How does a small protein grip a surface where acidic and basic side chains sit among aromatic rings, spread over helices, strands and loops? Covering a ring sheds water, but covering a charge or a backbone polar group is costly unless it gets a new partner. That is the problem posed by this site on the bacterial divalent-cation tolerance protein CutA.

Target: MSNVTARTAIIVYMTASSDAEAKHIADALITEQLAACCNICPGIRSIYMWEGKLCDEKEVLLLIKSFEDCFDALAKKIKSLHSYKVPEIIAVPLTKGDEAYLRWMEEVVPSKP

Starting minibinder, 84 residues: GEVNVELLLEFMEFLKKNPQPLRSSGEAREKYKKLLKEFDEKYGLDEDDVFEIWWAFIKEKKSPKEVKELFEKLVEEAKAKQNQ

The predicted pose of the binder on its target:
């Protein structure tokens, strides 16, 4: 009964315009316990079509470790901080993880704020 | 301040109308990119530096005086880096 509805851990992919933006957003997510960890991966190159133009941008990728039950709150927070009008915020579920690491994630990310 | 602030003032006026200039209208995005290039050319400020100005002005709602002080600090730091 201690785990009636098992939480699904997720990785949220988010892109930012700069390391500074990634850091500010990561700090907020961690401080507010919406994520357990944010990996900041600088130097990605994003190629996409926007308003009919081919864009080629240098961006920073965040890998945000959290849970499905936090996604809406996490996304709302990111949108409130992001310099992009339409930020990339997408997630995939974790199918496997080290037990000790996942347990730590549950300890630092409450199911309800 | 001793640093010319004309570009900073232009940036702040632009941001009042376009607080989230990236991944928005193409016009706003292009203008923001031009301003980034000017900050780099005139002061050696990179994207991280300009983001800190944006953050202070838009998210922290710092006064123009406080934003100017931040800008001057960033310019001084950029000058130190140019000796590398």
């Amino acid at each position: 009964m201690s785990n009636v509805t098992a939480r699904t851990a997720i990785i949220v992919y988010m892109t930012a315009s700069s390391d500074a933006e990634a850091k500010h957003i990561a700090d907020a997510l961690i401080t507010e316990q919406l994520a357990a960890c944010c990996n900041i991966c600088p130097g990605i190159r994003s190629i996409y079509m926007w308003e009919g133009k081919l864009c080629d941008e240098k961006e920073v990728l965040l890998l945000i470790k959290s849970f499905e039950d936090c996604f809406d709150a996490l996304a709302k927070k990111i949108k409130s901080l992001h310099s992009y009008k339409v930020p990339e915020i997408i997630a995939v579920p974790l199918t496997k993880g080290d037990e000790a690491y996942l347990r730590w994630m549950e300890e630092v990310v409450p199911s309800k704020p | 301040g001793e640093v010319n602030v004309e570009l900073l003032l232009e940036f702040m006026e632009f941001l009042k109308k376009n607080p989230q200039p990236l991944r928005s209208s193409g016009e706003a995005r292009e203008k923001y990119k031009k301003l980034l290039k000017e900050f780099d050319e005139k002061y050696g400020l990179d994207e991280d530096d300009v983001f800190e100005i944006w953050w202070a002005f838009i998210k922290e709602k710092k006064s123009p005086k406080e934003v100017k002080e931040l800008f001057e600090k960033l310019v001084e730091e950029a000058k130190a880096k140019q000796n590398q």

All structures and binding outcomes here are computed, not measured. Each step changes the binder and is compared with the template, the best design so far. The first template has no reliably predicted binding mode.

## Step 1: Gly26Ile

Gly26Ile ranks better and becomes the template. A defined complex now appears, with Ile26, in the binder's second helix, lying against target Trp50, Glu51 and Lys53 and hydrogen bonding to Glu51 through its backbone. Isoleucine probably supplies a nonpolar anchor that glycine cannot.

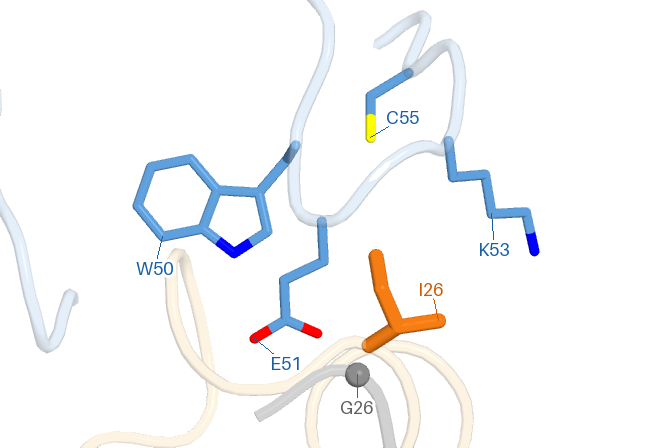
Gly26Ile beside target Trp50, Glu51 and Lys53, with the old side chain gray, the new one orange and target residues blue. Here and below, any dashes link polar atoms that lie close in one sampled model; the discussion ignores those that don't recur across predictions.

## Step 2: Leu22Tyr

Leu22Tyr ranks about the same, so the template stays. This loop position keeps its contact with target Tyr84 and its backbone pairing with Lys85, and reaches Ser17, but its backbone bonds to Ser83 and those from neighboring binder residues to Val86 and Trp50 disappear. Gains and losses seem to cancel.

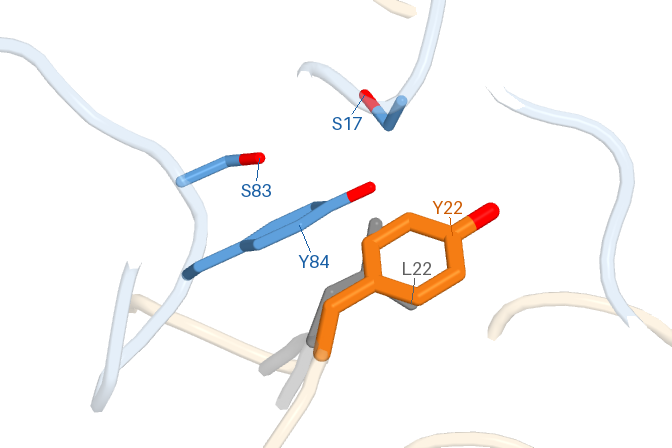
Leu22Tyr with target Ser17, Ser83 and Tyr84.

## Step 3: Lys59Ser

With Lys59Ser, the ranking holds level and the template is unchanged. Lys59, in the third helix, bonds to the backbone of target Ser80 and rests on Leu81, whereas serine only grazes Leu81. The lysine's bond appears dispensable, though a new contact between binder Glu52 and target His24 may compensate.

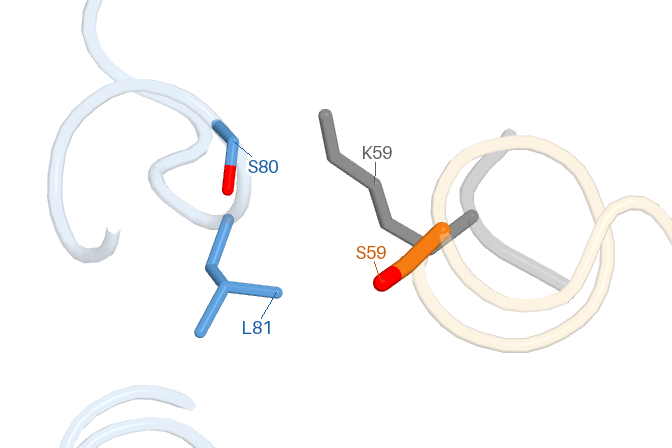
Lys59Ser with target Ser80 and Leu81.

## Step 4: Glu6Lys + Phe51Asp

Glu6Lys + Phe51Asp ranks worse, and no dependable complex is predicted. Binder Glu6 has no lasting target contact, while Phe51 covers target Ala20, Glu21 and His24. Replacing that ring with an acid beside Glu21 is the likelier culprit, although the pair does not isolate it.

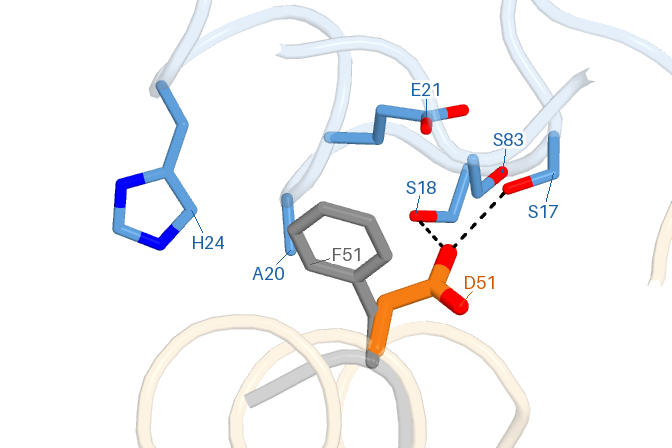
Phe51Asp with target Ala20, Glu21 and His24.

## Step 5: Lys59Ile

Lys59Ile ranks better and is carried forward. Isoleucine gives up the bond to target Ser80 but stays against Leu81. Binder Glu52 meets target His24 here, as it does with serine, so the advantage probably comes from matching a leucine with a branched hydrocarbon.

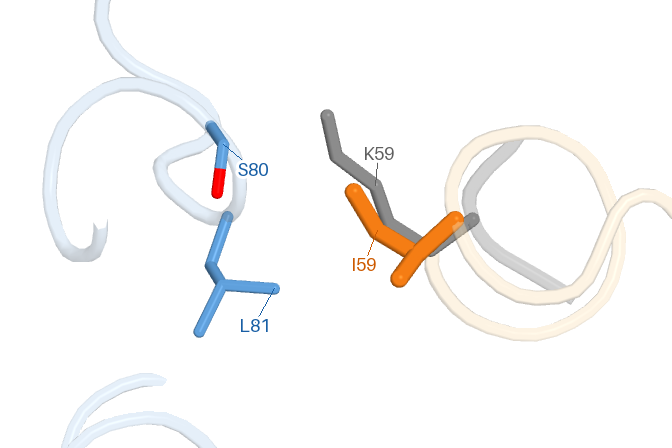
Lys59Ile with target Ser80 and Leu81.

## Step 6: Asp48Glu

The design ranks worse with Asp48Glu. Both acids, in the third helix, hydrogen bond to the backbone of target Asp19 and Ala20, and glutamate also touches Ser18 and Asp19. The contacts do not explain the drop.

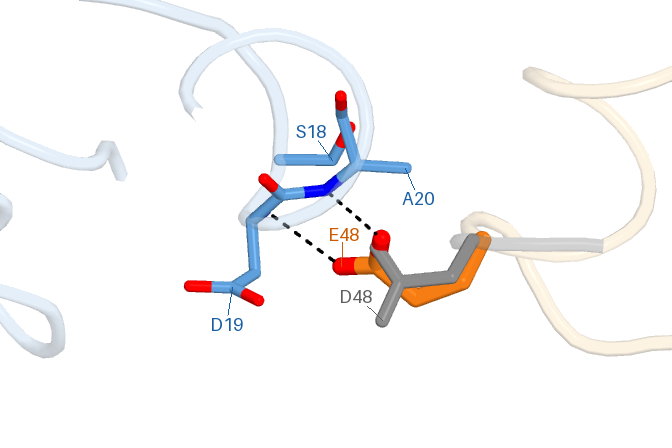
Asp48Glu with target Ser18, Asp19 and Ala20.

## Step 7: Pro21Lys

Pro21Lys also ranks worse. Proline merely brushes target Ser83, while lysine pairs backbones with it and touches Lys85. However, binder Gln20 loses its bonds to the backbone of target His82 and Tyr84. Proline's rigidity may be what positions its neighbor.

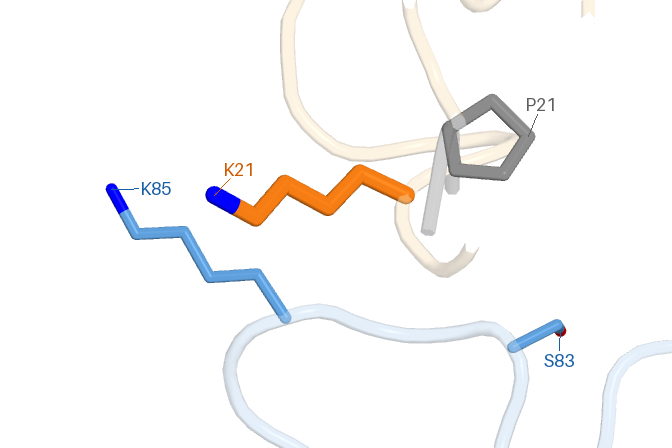
Pro21Lys with target Ser83 and Lys85.

## Step 8: Gln20Asn + Ile59Val

Gln20Asn + Ile59Val ranks worse. Each change removes one carbon. Valine still touches target Leu81, and asparagine keeps the bond to His82, but it loses the bond to Tyr84 and contact with Ser83. Reduced reach at position 20 is a plausible cause, though valine may contribute.

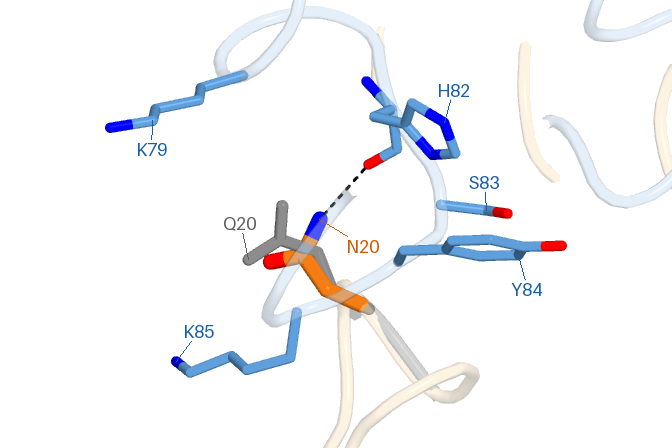
Gln20Asn with the target stretch from His82 to Lys85.

## Step 9: Gln20Glu + Lys33Glu

Gln20Glu + Lys33Glu ranks far worse, leaving the binder without a credible placement. Glutamate cannot donate hydrogen bonds to the target backbone as Gln20 can. At position 33, it would turn a salt bridge with target Glu57 into repulsion. Either could be responsible.

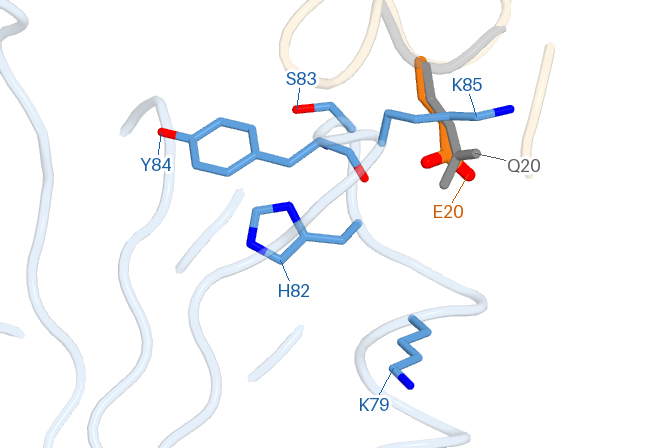
Gln20Glu laid onto the template's pose, with target His82 through Lys85.

## Step 10: Leu35Phe + Trp54Tyr

Leu35Phe + Trp54Tyr comes out worse. Position 35 makes no persistent target contact in either form. Trp54, in the third helix, spans target His82 and Ser83, while tyrosine reaches only Ser83. The smaller ring may cover too little, but an effect of Phe35 on the fold is also possible.

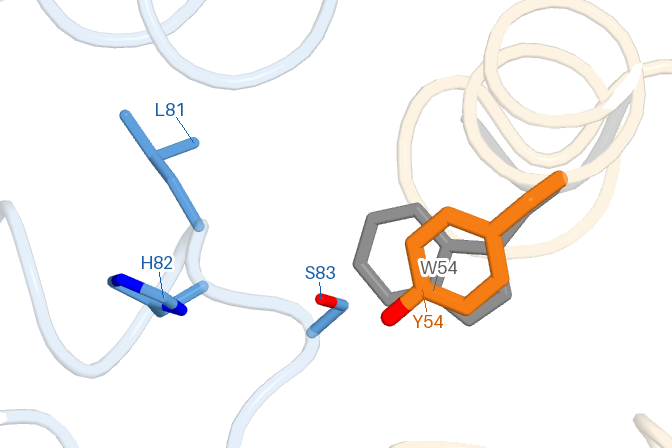
Trp54Tyr with target Leu81, His82 and Ser83.

## Step 11: Trp54Asp

Trp54Asp ranks far worse, and the predicted complex becomes unreliable. A short, charged side chain replaces the broad indole over target His82 and Ser83. This single change suggests that the spot needs a large, mostly nonpolar surface.

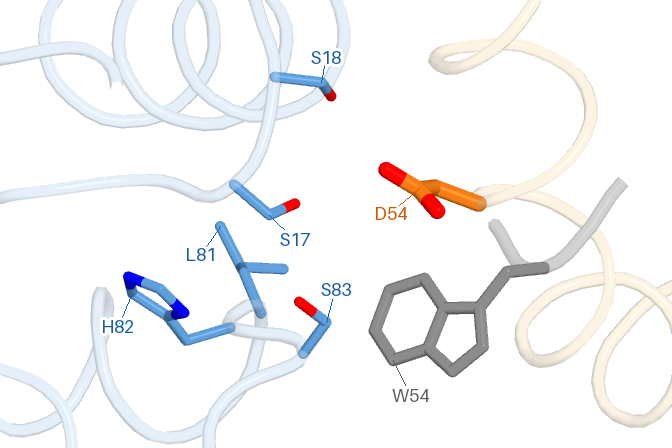
Trp54Asp laid onto the template's pose, with target Leu81, His82 and Ser83.

## Step 12: Asp48Glu + Phe51Ile

The pair Asp48Glu + Phe51Ile ranks worse. Glu48 keeps its bonds to the target backbone but sits near the like charge of Asp19. Ile51 retains target Ala20 and Glu21 while losing His24. Since Asp48Glu ranks worse alone, isoleucine's share is uncertain.

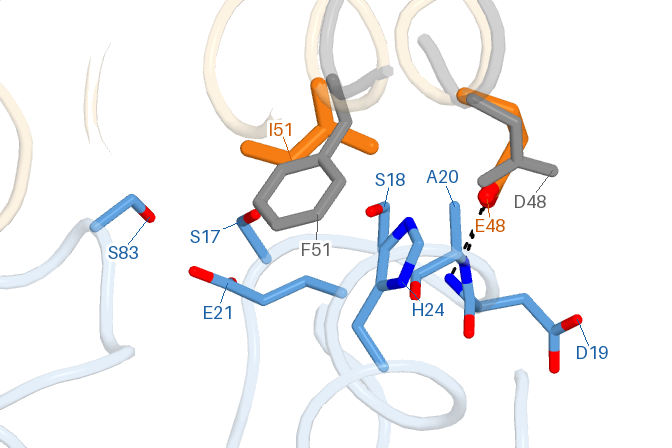
Asp48Glu + Phe51Ile with target Asp19, Ala20, Glu21 and His24.

## Step 13: Arg29His + Lys33Tyr

Arg29His + Lys33Tyr ranks better, giving a new template. In the second helix, His29 preserves arginine's hydrogen bond to target Tyr48 and adds one to Glu57. Tyr33 lies against Glu57 in place of lysine's salt bridge. Exposed salt bridges often contribute little, which may make this trade worthwhile, but neither change can be credited alone.

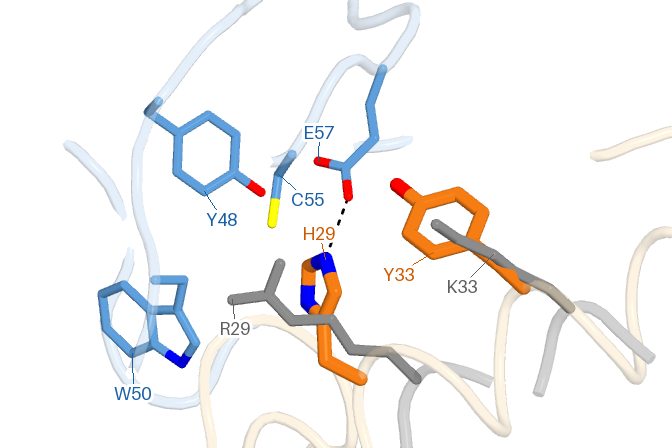
Arg29His + Lys33Tyr with target Tyr48 and Glu57.

## Step 14: Asp48Asn + Trp54Ala

Asp48Asn + Trp54Ala ranks far worse, with no trustworthy bound arrangement. Asparagine is close to aspartate in shape, whereas alanine removes the whole ring covering target His82 and Ser83. Given step 11, losing the tryptophan is the stronger suspect.

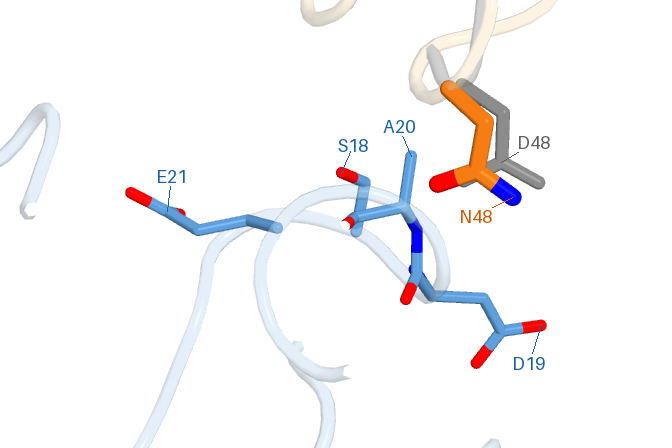
Asp48Asn laid onto the template's pose, with target Ser18 through Glu21.

## Step 15: Tyr33Phe + Phe51Trp

With Tyr33Phe + Phe51Trp, the design ranks far worse. Phe33 still touches target Glu57, and Trp51 keeps phenylalanine's contacts while adding a bond to Glu21. Elsewhere, binder Gln20 loses its bond to target Tyr84, and binder His29 its bond to target Tyr48. The larger ring may shift the binder, though the missing hydroxyl at position 33 could also matter.

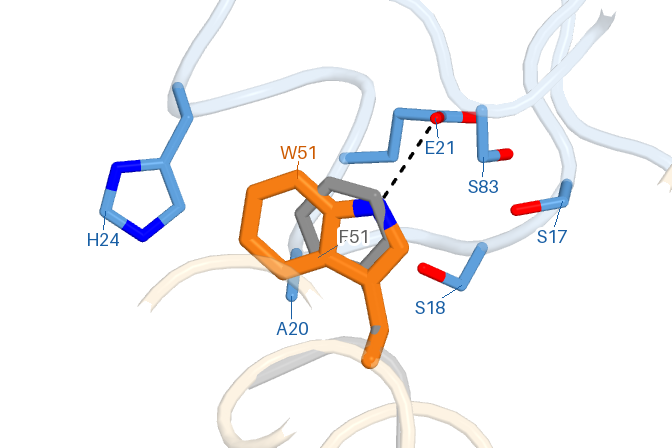
Phe51Trp with target Ala20, Glu21 and His24.

## Step 16: Glu47Lys + Asp48Asn

Glu47Lys + Asp48Asn ranks better and becomes the template. Lys47 keeps glutamate's contact with target Ser18 and adds bonds to the backbone of Ser17 and Lys58. Asn48 still bonds to the backbone of target Asp19 and Ala20, without a like charge beside Asp19, and binder Trp54 now reaches target Leu81. New bonds and reduced repulsion may both help.

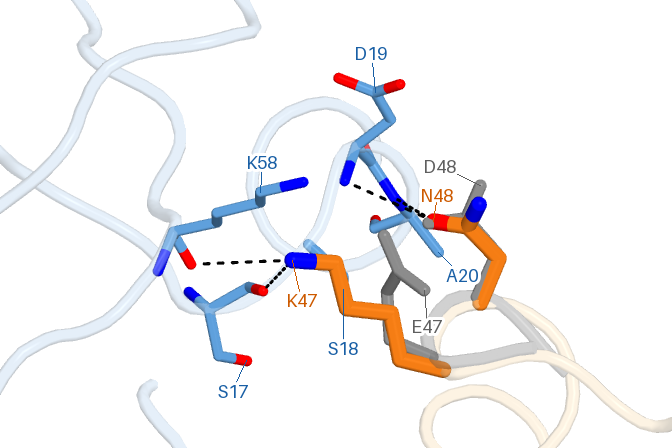
Glu47Lys + Asp48Asn with target Ser17, Ser18, Asp19, Ala20 and Lys58.

## Step 17: Gln20Val + Glu52Asp

Gln20Val + Glu52Asp ranks far worse. Valine touches the target loop but cannot replace glutamine's bonds to the backbone of Lys79, His82 and Tyr84. Asp52 keeps a hydrogen bond to target His24 but no longer lies against it, and binder Arg23 loses its backbone pairing with target Val86. The missing amide probably matters, though it is not isolated.

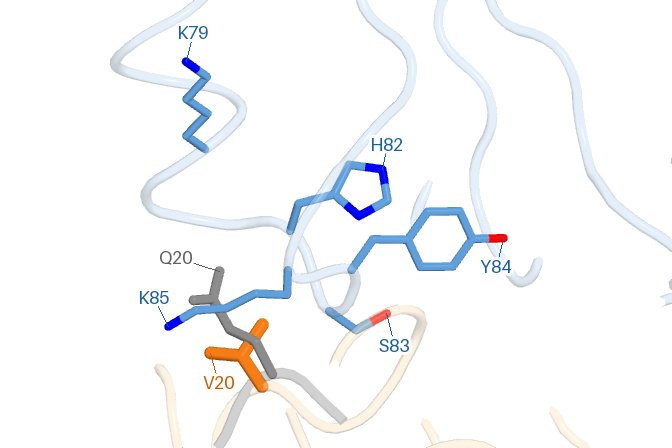
Gln20Val with target Lys79 and His82 through Lys85.

## What this target wants

The best design is the template from step 16, carrying Gly26Ile + Arg29His + Lys33Tyr + Glu47Lys + Asp48Asn + Lys59Ile. It ranks far better than the start and has a confidently predicted interface.

Final sequence: GEVNVELLLEFMEFLKKNPQPLRSSIEAHEKYYKLLKEFDEKYGLDKNDVFEIWWAFIIEKKSPKEVKELFEKLVEEAKAKQNQ

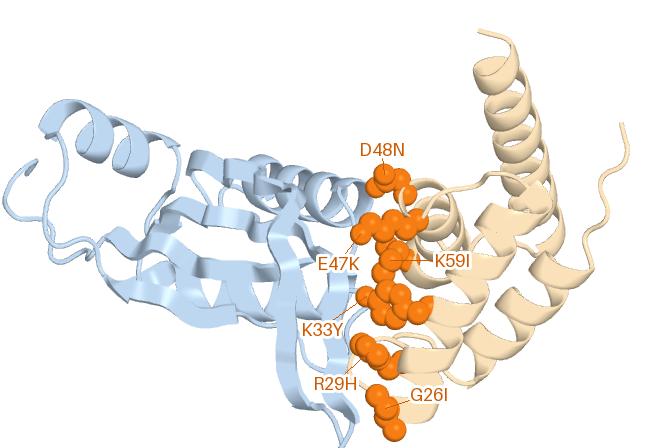
The whole final complex, with the target pale blue, the binder pale orange and side chains that differ from the start as orange spheres.

The predictions favor nonpolar anchors in the binder's helices: Ile26 against target Trp50, Phe51 over Ala20 and His24, Trp54 along Leu81 to Ser83, and Ile59 on Leu81. In the binder's loop, they favor Gln20 bonding to the target backbone, with Pro21 beside it. Binder Leu22 and Arg23 pair backbones with the same target loop, and Arg23 also forms a salt bridge with target Glu59.

Around these, the favored polar groups come as pairs: binder His29 with Tyr33 near target Tyr48 and Glu57, and binder Lys47 with neutral Asn48 near target Ser17 through Ala20.

The predictions argue against shrinking Trp54, replacing Pro21 or putting glutamate at position 48. Replacing Gln20 or Phe51 also looks risky, though both are tested only alongside other changes.